The target is a Glc-family IIA component of the bacterial sugar phosphotransferase system (PTS), from Bacillota.

Target sequence: MGIFKKKIEINCPIEGKVSPLEYCPDEVFSKGMTGEGVVIFPTGNIVYAPYDCKVEFIFESKHAIALKGSGIECLIHVGLDTNVLKGNGFKVFVEAGENVKQGDKLIEFDIMVLKKHHCIDATPFVFTNLNRRDITVDQYGMVDANIPFITIERK

Starting design, a 72-residue minibinder: MSLEELIEKGAEALRKVFPDRRPVIEDSSKPDSVMVFLYPDPDKPPDESDDRVREYLIPKERLKEAIEKYLN

Computed backbone of the complex, before any changes:
């Protein structure tokens, strides 16, 4: 029997600098074509589950992961143009269809591999489906991994 | 709208958004989303071996919104 929460607390999935999504240097993300959210410039190298969810989709190059839970869907896309790495520098600890808890390790990435291949480390974290909910970014700037920083509420 | 119509009109809309790119849209394994590929040369056939191609997983509903905004 589930608990219907009016608020969903979202943890920061990667230690880094959180900035408004419109400042992402990729217009598909910054124009909101994938959804609302933030861009994170990582200082850590591990992606954690931001809330209790199911792994819905892992990109073939392991650089991005789609998650679904609590009636919302999100995408974490490590770096920009990182699909060209073809998995180099990425390690995935989960499989599509797996249920994960908030704080579980999902992806580990090697920032030096991104730099070697001239990939921008800007990492969109976007909600691809808010299911008519409101999003509030509670903290911008430097945020540690697994610290609550976004609130999603029913209207 | 049909999947074929979504792909056709979506690519037309994205050509207006990204005039320096050539968009190609395919259905994805995630039923509510499509894969969008942005090739770097708008005047040349897509080259699947080109490492400069950018790929995105885009919700079908957001592609429909782009169609309405840029084609209407």

All structures and rankings here are computed, and none has been tested by experiment.

The binder lays its third strand across the target. Its Tyr56 hydrogen-bonds to target Asp26 and rests against Val28 and Phe29, its Leu57 covers target Phe57 and Phe59, and its Pro59 meets target Thr34 and Thr128. Binder Phe18 and Arg62 both touch target Met33. Two acidic patches provide salt bridges: target Glu56 and Glu73 with binder Lys30, and target Asp26 and Asp81 with binder Arg54.

## Candidate 1: L57I/I58L

In the binder's third strand, Leu57 contacts target Phe57 and Phe59, while Ile58 only grazes target Val28, Met33 and Thr34. The candidate ranks worse and is dropped. Leu58 sits more snugly, but Ile57 trades target Phe57 for Leu75, which may outweigh that gain.

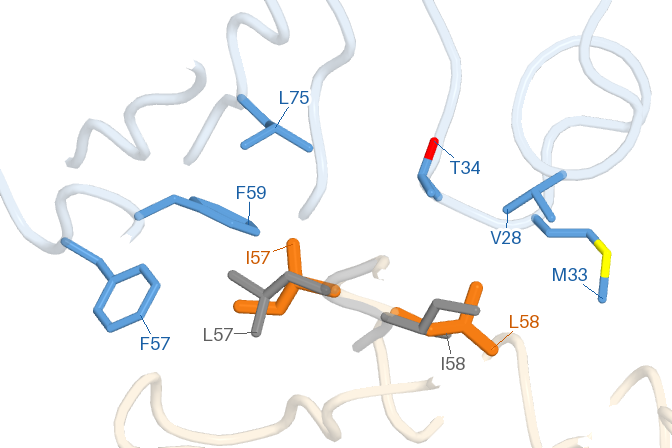
L57I/I58L, with old side chains in gray, new ones in orange and target residues, including Met33, Phe57 and Phe59, in blue. Throughout, dashed lines are the polar contacts of just the one model drawn; the discussion ignores those that don't recur across predictions.

## Candidate 2: I7K/S33K

Neither Ile7 in the binder's first helix nor Ser33 in its second strand holds a lasting contact. The pair is predicted to be beneficial and enters the working design. Lys33 forms a salt bridge with target Glu73 and leans on Thr128, making it the likelier contributor, since Lys7 finds no partner.

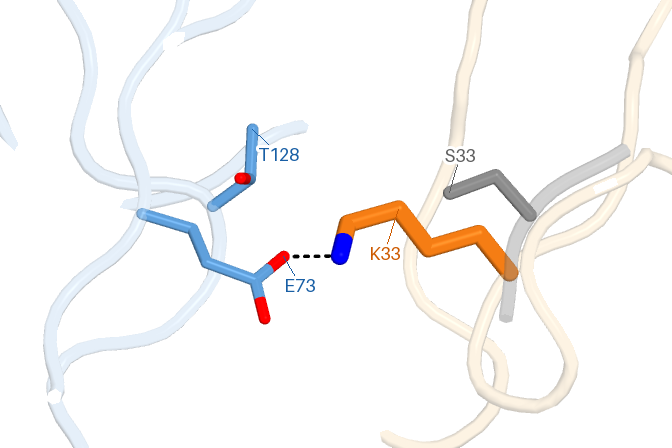
S33K with target Glu73 and Thr128.

## Candidate 3: S29P

Binder Ser29 lies in a loop with no regular target partner. Proline ranks better and is kept. Its ring rests on target Phe57, probably burying nonpolar surface while stiffening the loop.

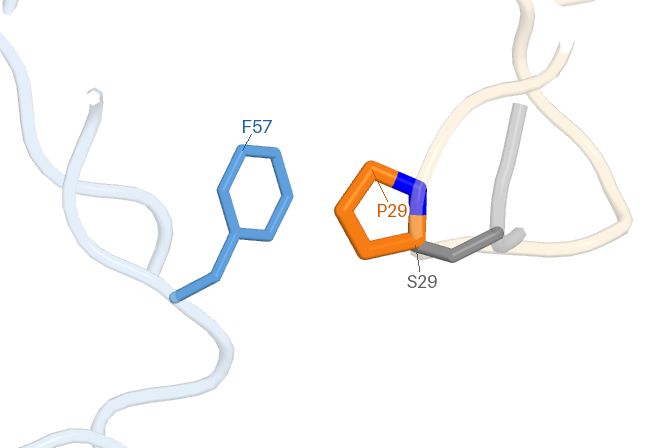
S29P beside target Phe57.

## Candidate 4: P29M/R62W

Binder Pro29 touches target Phe57. Arg62, in the binder's second helix, hydrogen-bonds to the backbone of target Gly32 and lies along Met33 and Gly35. The result ranks far worse and is discarded. No reliable binding arrangement emerges, so either the lost proline or the bulky tryptophan could be responsible.

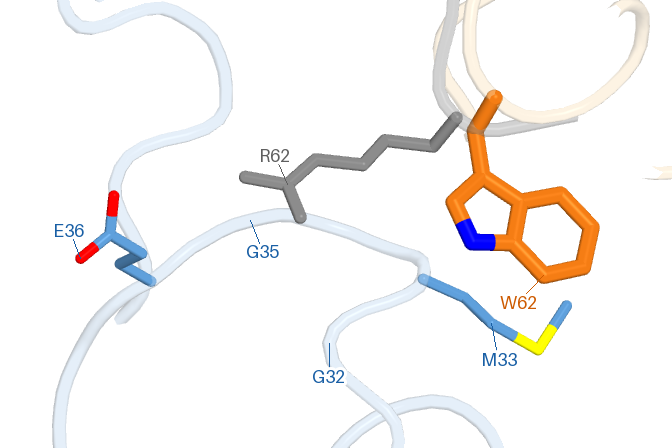
R62W near target Gly32, Met33 and Gly35.

## Candidate 5: F18Q/P29M/I58Y

The binder's loop residue Phe18 contacts target Glu27, Val28 and Met33, its Pro29 meets target Phe57, and its Ile58 skims the surface near target Met33. These mutations are predicted to be strongly deleterious and are not kept. The binder cannot be placed with confidence, perhaps because nonpolar contacts disappear or tyrosine crowds the strand.

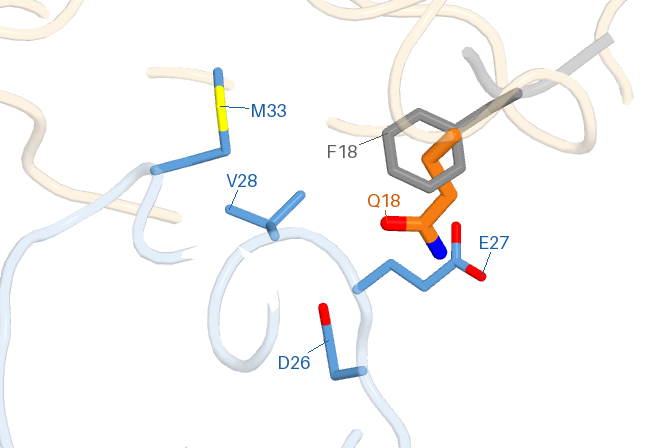
F18Q with target Glu27, Val28 and Met33.

## Candidate 6: L57Q/I58Q/R62M

Binder Leu57 lies on target Phe57, while binder Ile58 brushes the target's Met33 loop and Arg62 hydrogen-bonds to it. This candidate ranks far worse and is set aside. Gln58 bonds to the backbone of target Met33, but Gln57 and Met62 hardly reach the target, and the binder shifts, losing its loop contacts with target Glu56 and Phe57. One new hydrogen bond apparently cannot repay those losses.

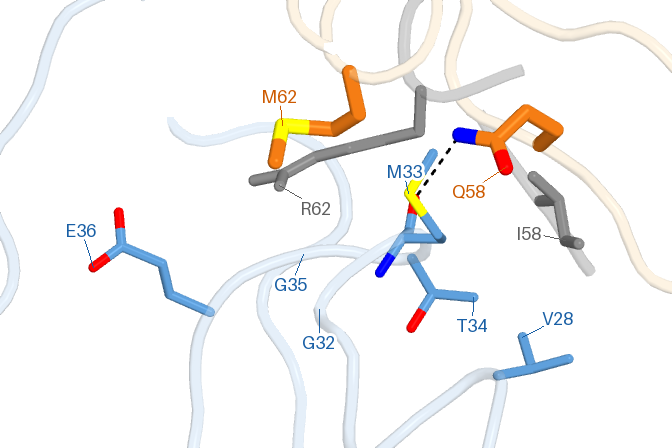
I58Q/R62M around target Gly32, Met33 and Thr34.

## Candidate 7: E55D/I58E

In the third strand, binder Glu55 now touches target Phe59, and binder Ile58 sits loosely by target Val28 and Met33. The prediction is strongly deleterious, leaving the working design as it is. No dependable complex is modelled; an extra carboxylate beside nonpolar side chains, on an already acidic surface, is a plausible cause.

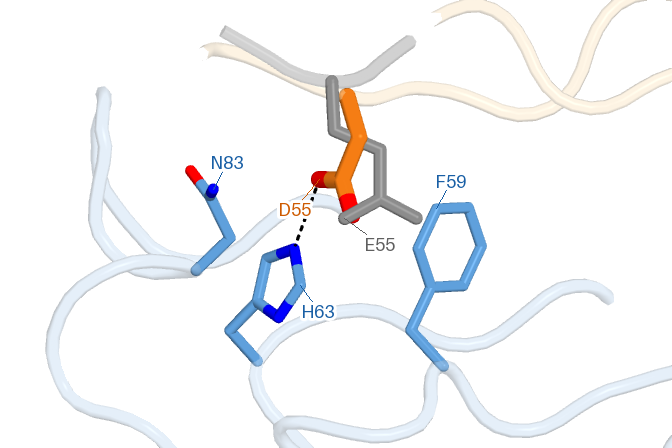
E55D with target Phe59, His63 and Asn83.

## Candidate 8: V17K/L57V

Val17 in the binder's first helix contacts target Lys31, and binder Leu57 contacts target Phe57. The pair ranks worse and is rejected. Lys17 adds a contact with target Met33 as binder Leu14 loses one, and Val57 moves from target Phe57 to Phe59. Together with candidate 1, this suggests that beta-branched side chains suit position 57 poorly, though neither is tested alone.

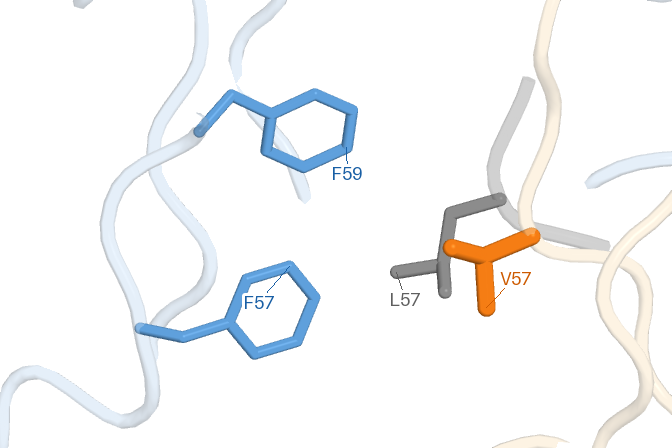
L57V beside target Phe57 and Phe59.

## Candidate 9: D51P/R54Q/E55I/A66I

The binder's loop residue Asp51 grazes target Val84 and Lys86, its Arg54 pairs with target Asp81, its Glu55 touches target Phe59, and its second-helix Ala66 scarcely reaches target Met33. The set ranks better, and all four carry forward. Pro51, Ile55 and Ile66 settle against target Val84, Asn83 and Met33 respectively, while Gln54 hydrogen-bonds to target Asp81. Closer packing and less negative charge may both help, with no single mutation identifiable as the cause.

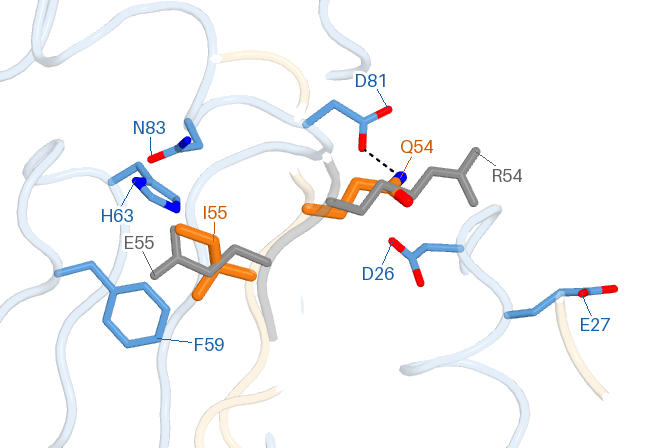
R54Q/E55I near target Phe59, Asp81 and Asn83.

## Candidate 10: D32E/K33L/I58V/R62Q

Binder Asp32 sits near the like charge of target Glu73, with which binder Lys33 pairs; binder Ile58 and Arg62 both contact target Met33. The combination ranks far worse and is abandoned. There is no trustworthy placement to inspect, but removing two positive charges facing an acidic target is a likely cost.

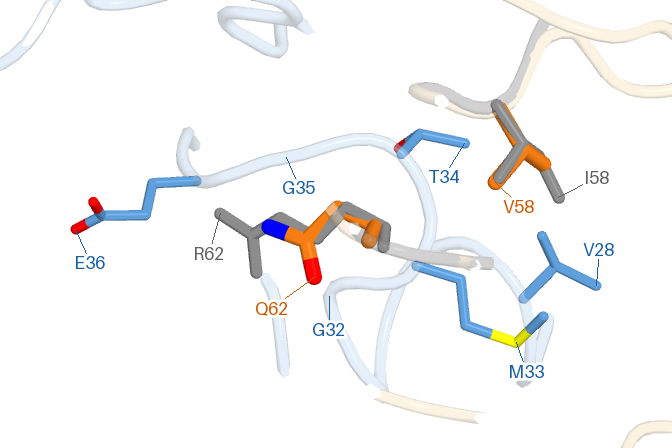
I58V/R62Q with target Gly32, Met33 and Thr34.

## Candidate 11: K30V/I58M/R62K

The binder's loop residue Lys30 touches target Phe57 and bridges Glu56 and Glu73, but also approaches target Lys68. Binder Ile58 and Arg62 lie against target Met33, the arginine also bonding to Gly32. Predicted to be beneficial, this becomes the working design.

Val30 retains packing against target Glu56 and Phe57, and Met58 and Lys62 stay on target Met33. Binder Met35 gains contact with target Phe57 as binder Leu57 loses it. Like-charge encounters at binder positions 30 and 32 disappear, which may offset the lost salt bridges and hydrogen bond.

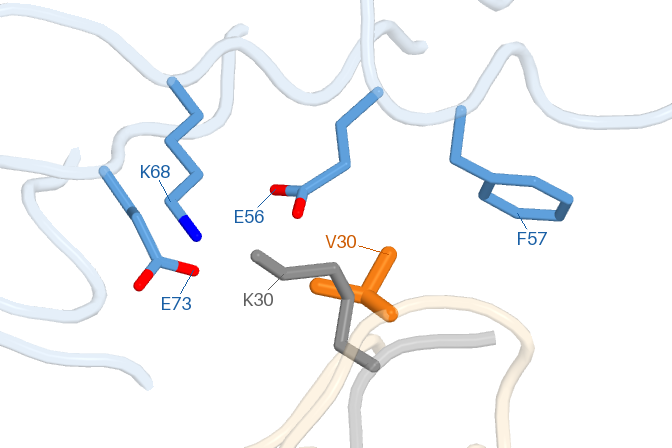
K30V among target Glu56, Phe57, Lys68 and Glu73.

## Candidate 12: F18R/Q54R/K62R

Binder Phe18 covers target Glu27, Val28 and Met33, binder Gln54 bonds to target Asp81, and binder Lys62 touches target Met33. The ranking hardly moves, so the mutations are not adopted. Arg18 only brushes target Glu27, while Arg54 pairs with target Asp26 and Asp81 and Arg62 regains the target Gly32 backbone. These gains may balance the lost aromatic packing.

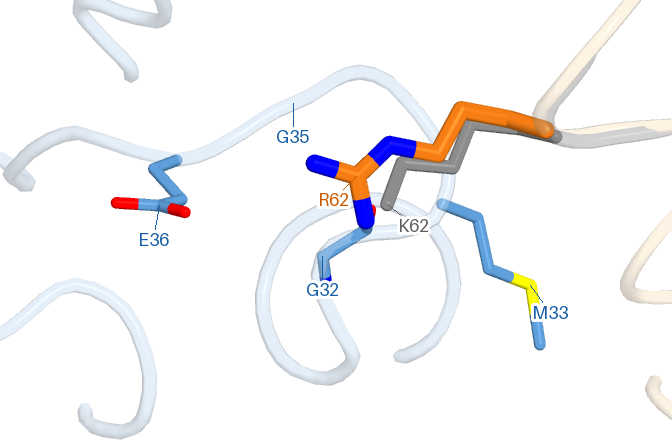
K62R beside target Gly32 and Met33.

## Candidate 13: F18Y

This mutation adds a hydroxyl to binder Phe18, which rests on target Glu27, Val28 and Met33. It is predicted to be deleterious, and phenylalanine stays. Tyr18 hydrogen-bonds to the backbone of target Val28 but loses Glu27. The contacts do not clearly explain the result, though stripping water from the hydroxyl may cost more than the bond returns.

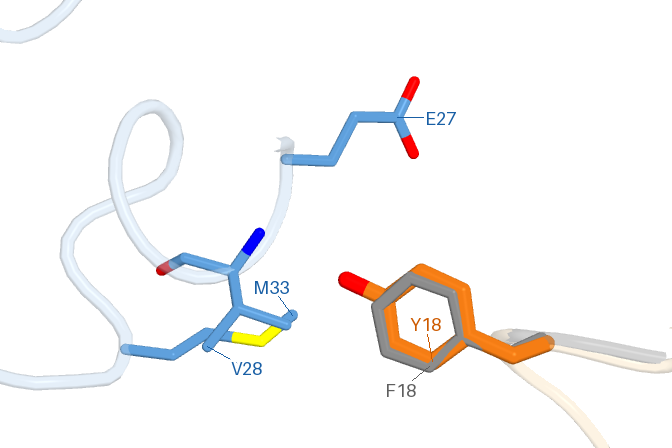
F18Y with target Glu27, Val28 and Met33.

## Candidate 14: I25V/D43N/K64E

Binder Ile25 in the first strand, Asp43 in a loop and Lys64 in the second helix have no persistent target contacts. The set is predicted to be neutral and is not retained. The replacements also stay clear of the target, which probably explains the small effect.

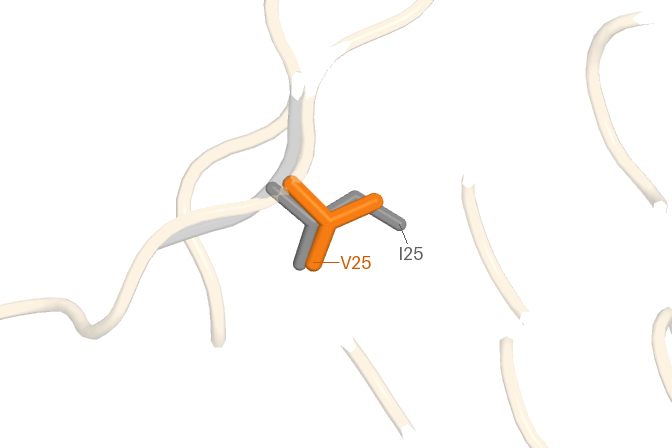
I25V, with no target residue near enough to draw.

## Candidate 15: K33E/Y56E/K62E

Binder Lys33 pairs with target Glu73, binder Tyr56 sits among target Asp26, Val28 and Phe29, and binder Lys62 touches target Met33. This candidate ranks far worse and is dropped. No credible complex is predicted. Glutamates would face target Glu73 and Asp26, so repulsion probably compounds the loss of the tyrosine ring.

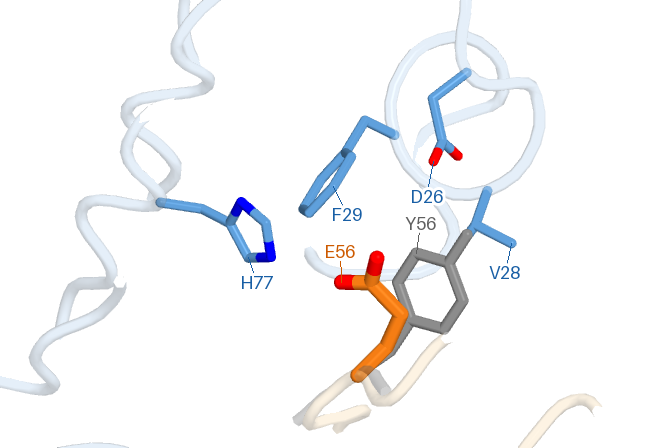
Y56E laid onto the working design's pose, with target Asp26, Val28, Phe29 and His77.

## Candidate 16: V30I/K33Q/M35Y

Binder Val30 contacts target Glu56 and Phe57. In the binder's second strand, Lys33 pairs with target Glu73 and Met35 spans target Phe57 and Phe59. The candidate ranks about the same, and the working design stands. Ile30 keeps valine's partners, Tyr35 stays on target Phe57, and Gln33 hydrogen-bonds to target Glu73 and Thr128, apparently standing in for the salt bridge.

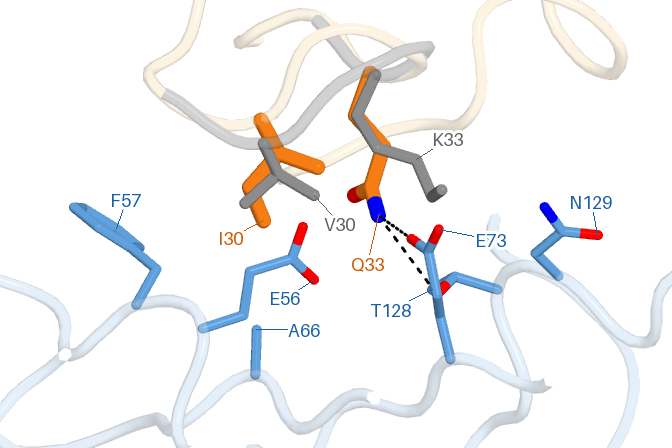
V30I/K33Q near target Glu56, Phe57, Glu73 and Thr128.

## What the target favors

Candidate 11 is the best design overall. It carries I7K/S29P/K30V/S33K/D51P/R54Q/E55I/I58M/R62K/A66I, ranks far better than the start and has a confidently predicted interface.

Final sequence: MSLEELKEKGAEALRKVFPDRRPVIEDSPVPDKVMVFLYPDPDKPPDESDPRVQIYLMPKEKLKEIIEKYLN

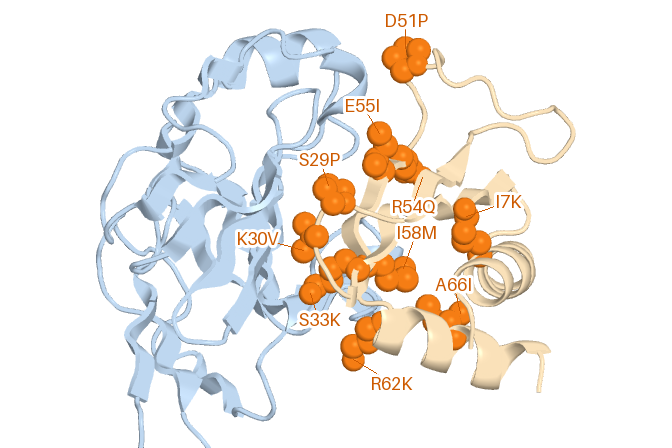
The final complex, with the target in pale blue, the binder in pale orange and side chains that differ from the start as orange spheres.

The predictions favor nonpolar cover for two target patches. Binder Pro29, Val30, Met35, Ile55 and Leu57 cover target Phe57 and Phe59, while binder Phe18, Met58, Lys62 and Ile66 surround target Met33. Binder Pro51, Tyr56 and Pro59 extend the interface along and beside the third strand. Only the preferences for Pro29 over serine and Phe18 over tyrosine rest on single mutations.

Target Glu73 and Asp81 appear best served by positive or hydrogen-bonding partners: lysine or glutamine at binder position 33, and glutamine or arginine at 54. Position 62 favors lysine or arginine, whereas the salt bridges at 30 appear dispensable.

Combined mutations argue, less directly, against beta-branched or polar residues at binder position 57, against glutamate, glutamine or tyrosine at 58, and against acidic side chains at 33, 56 and 62.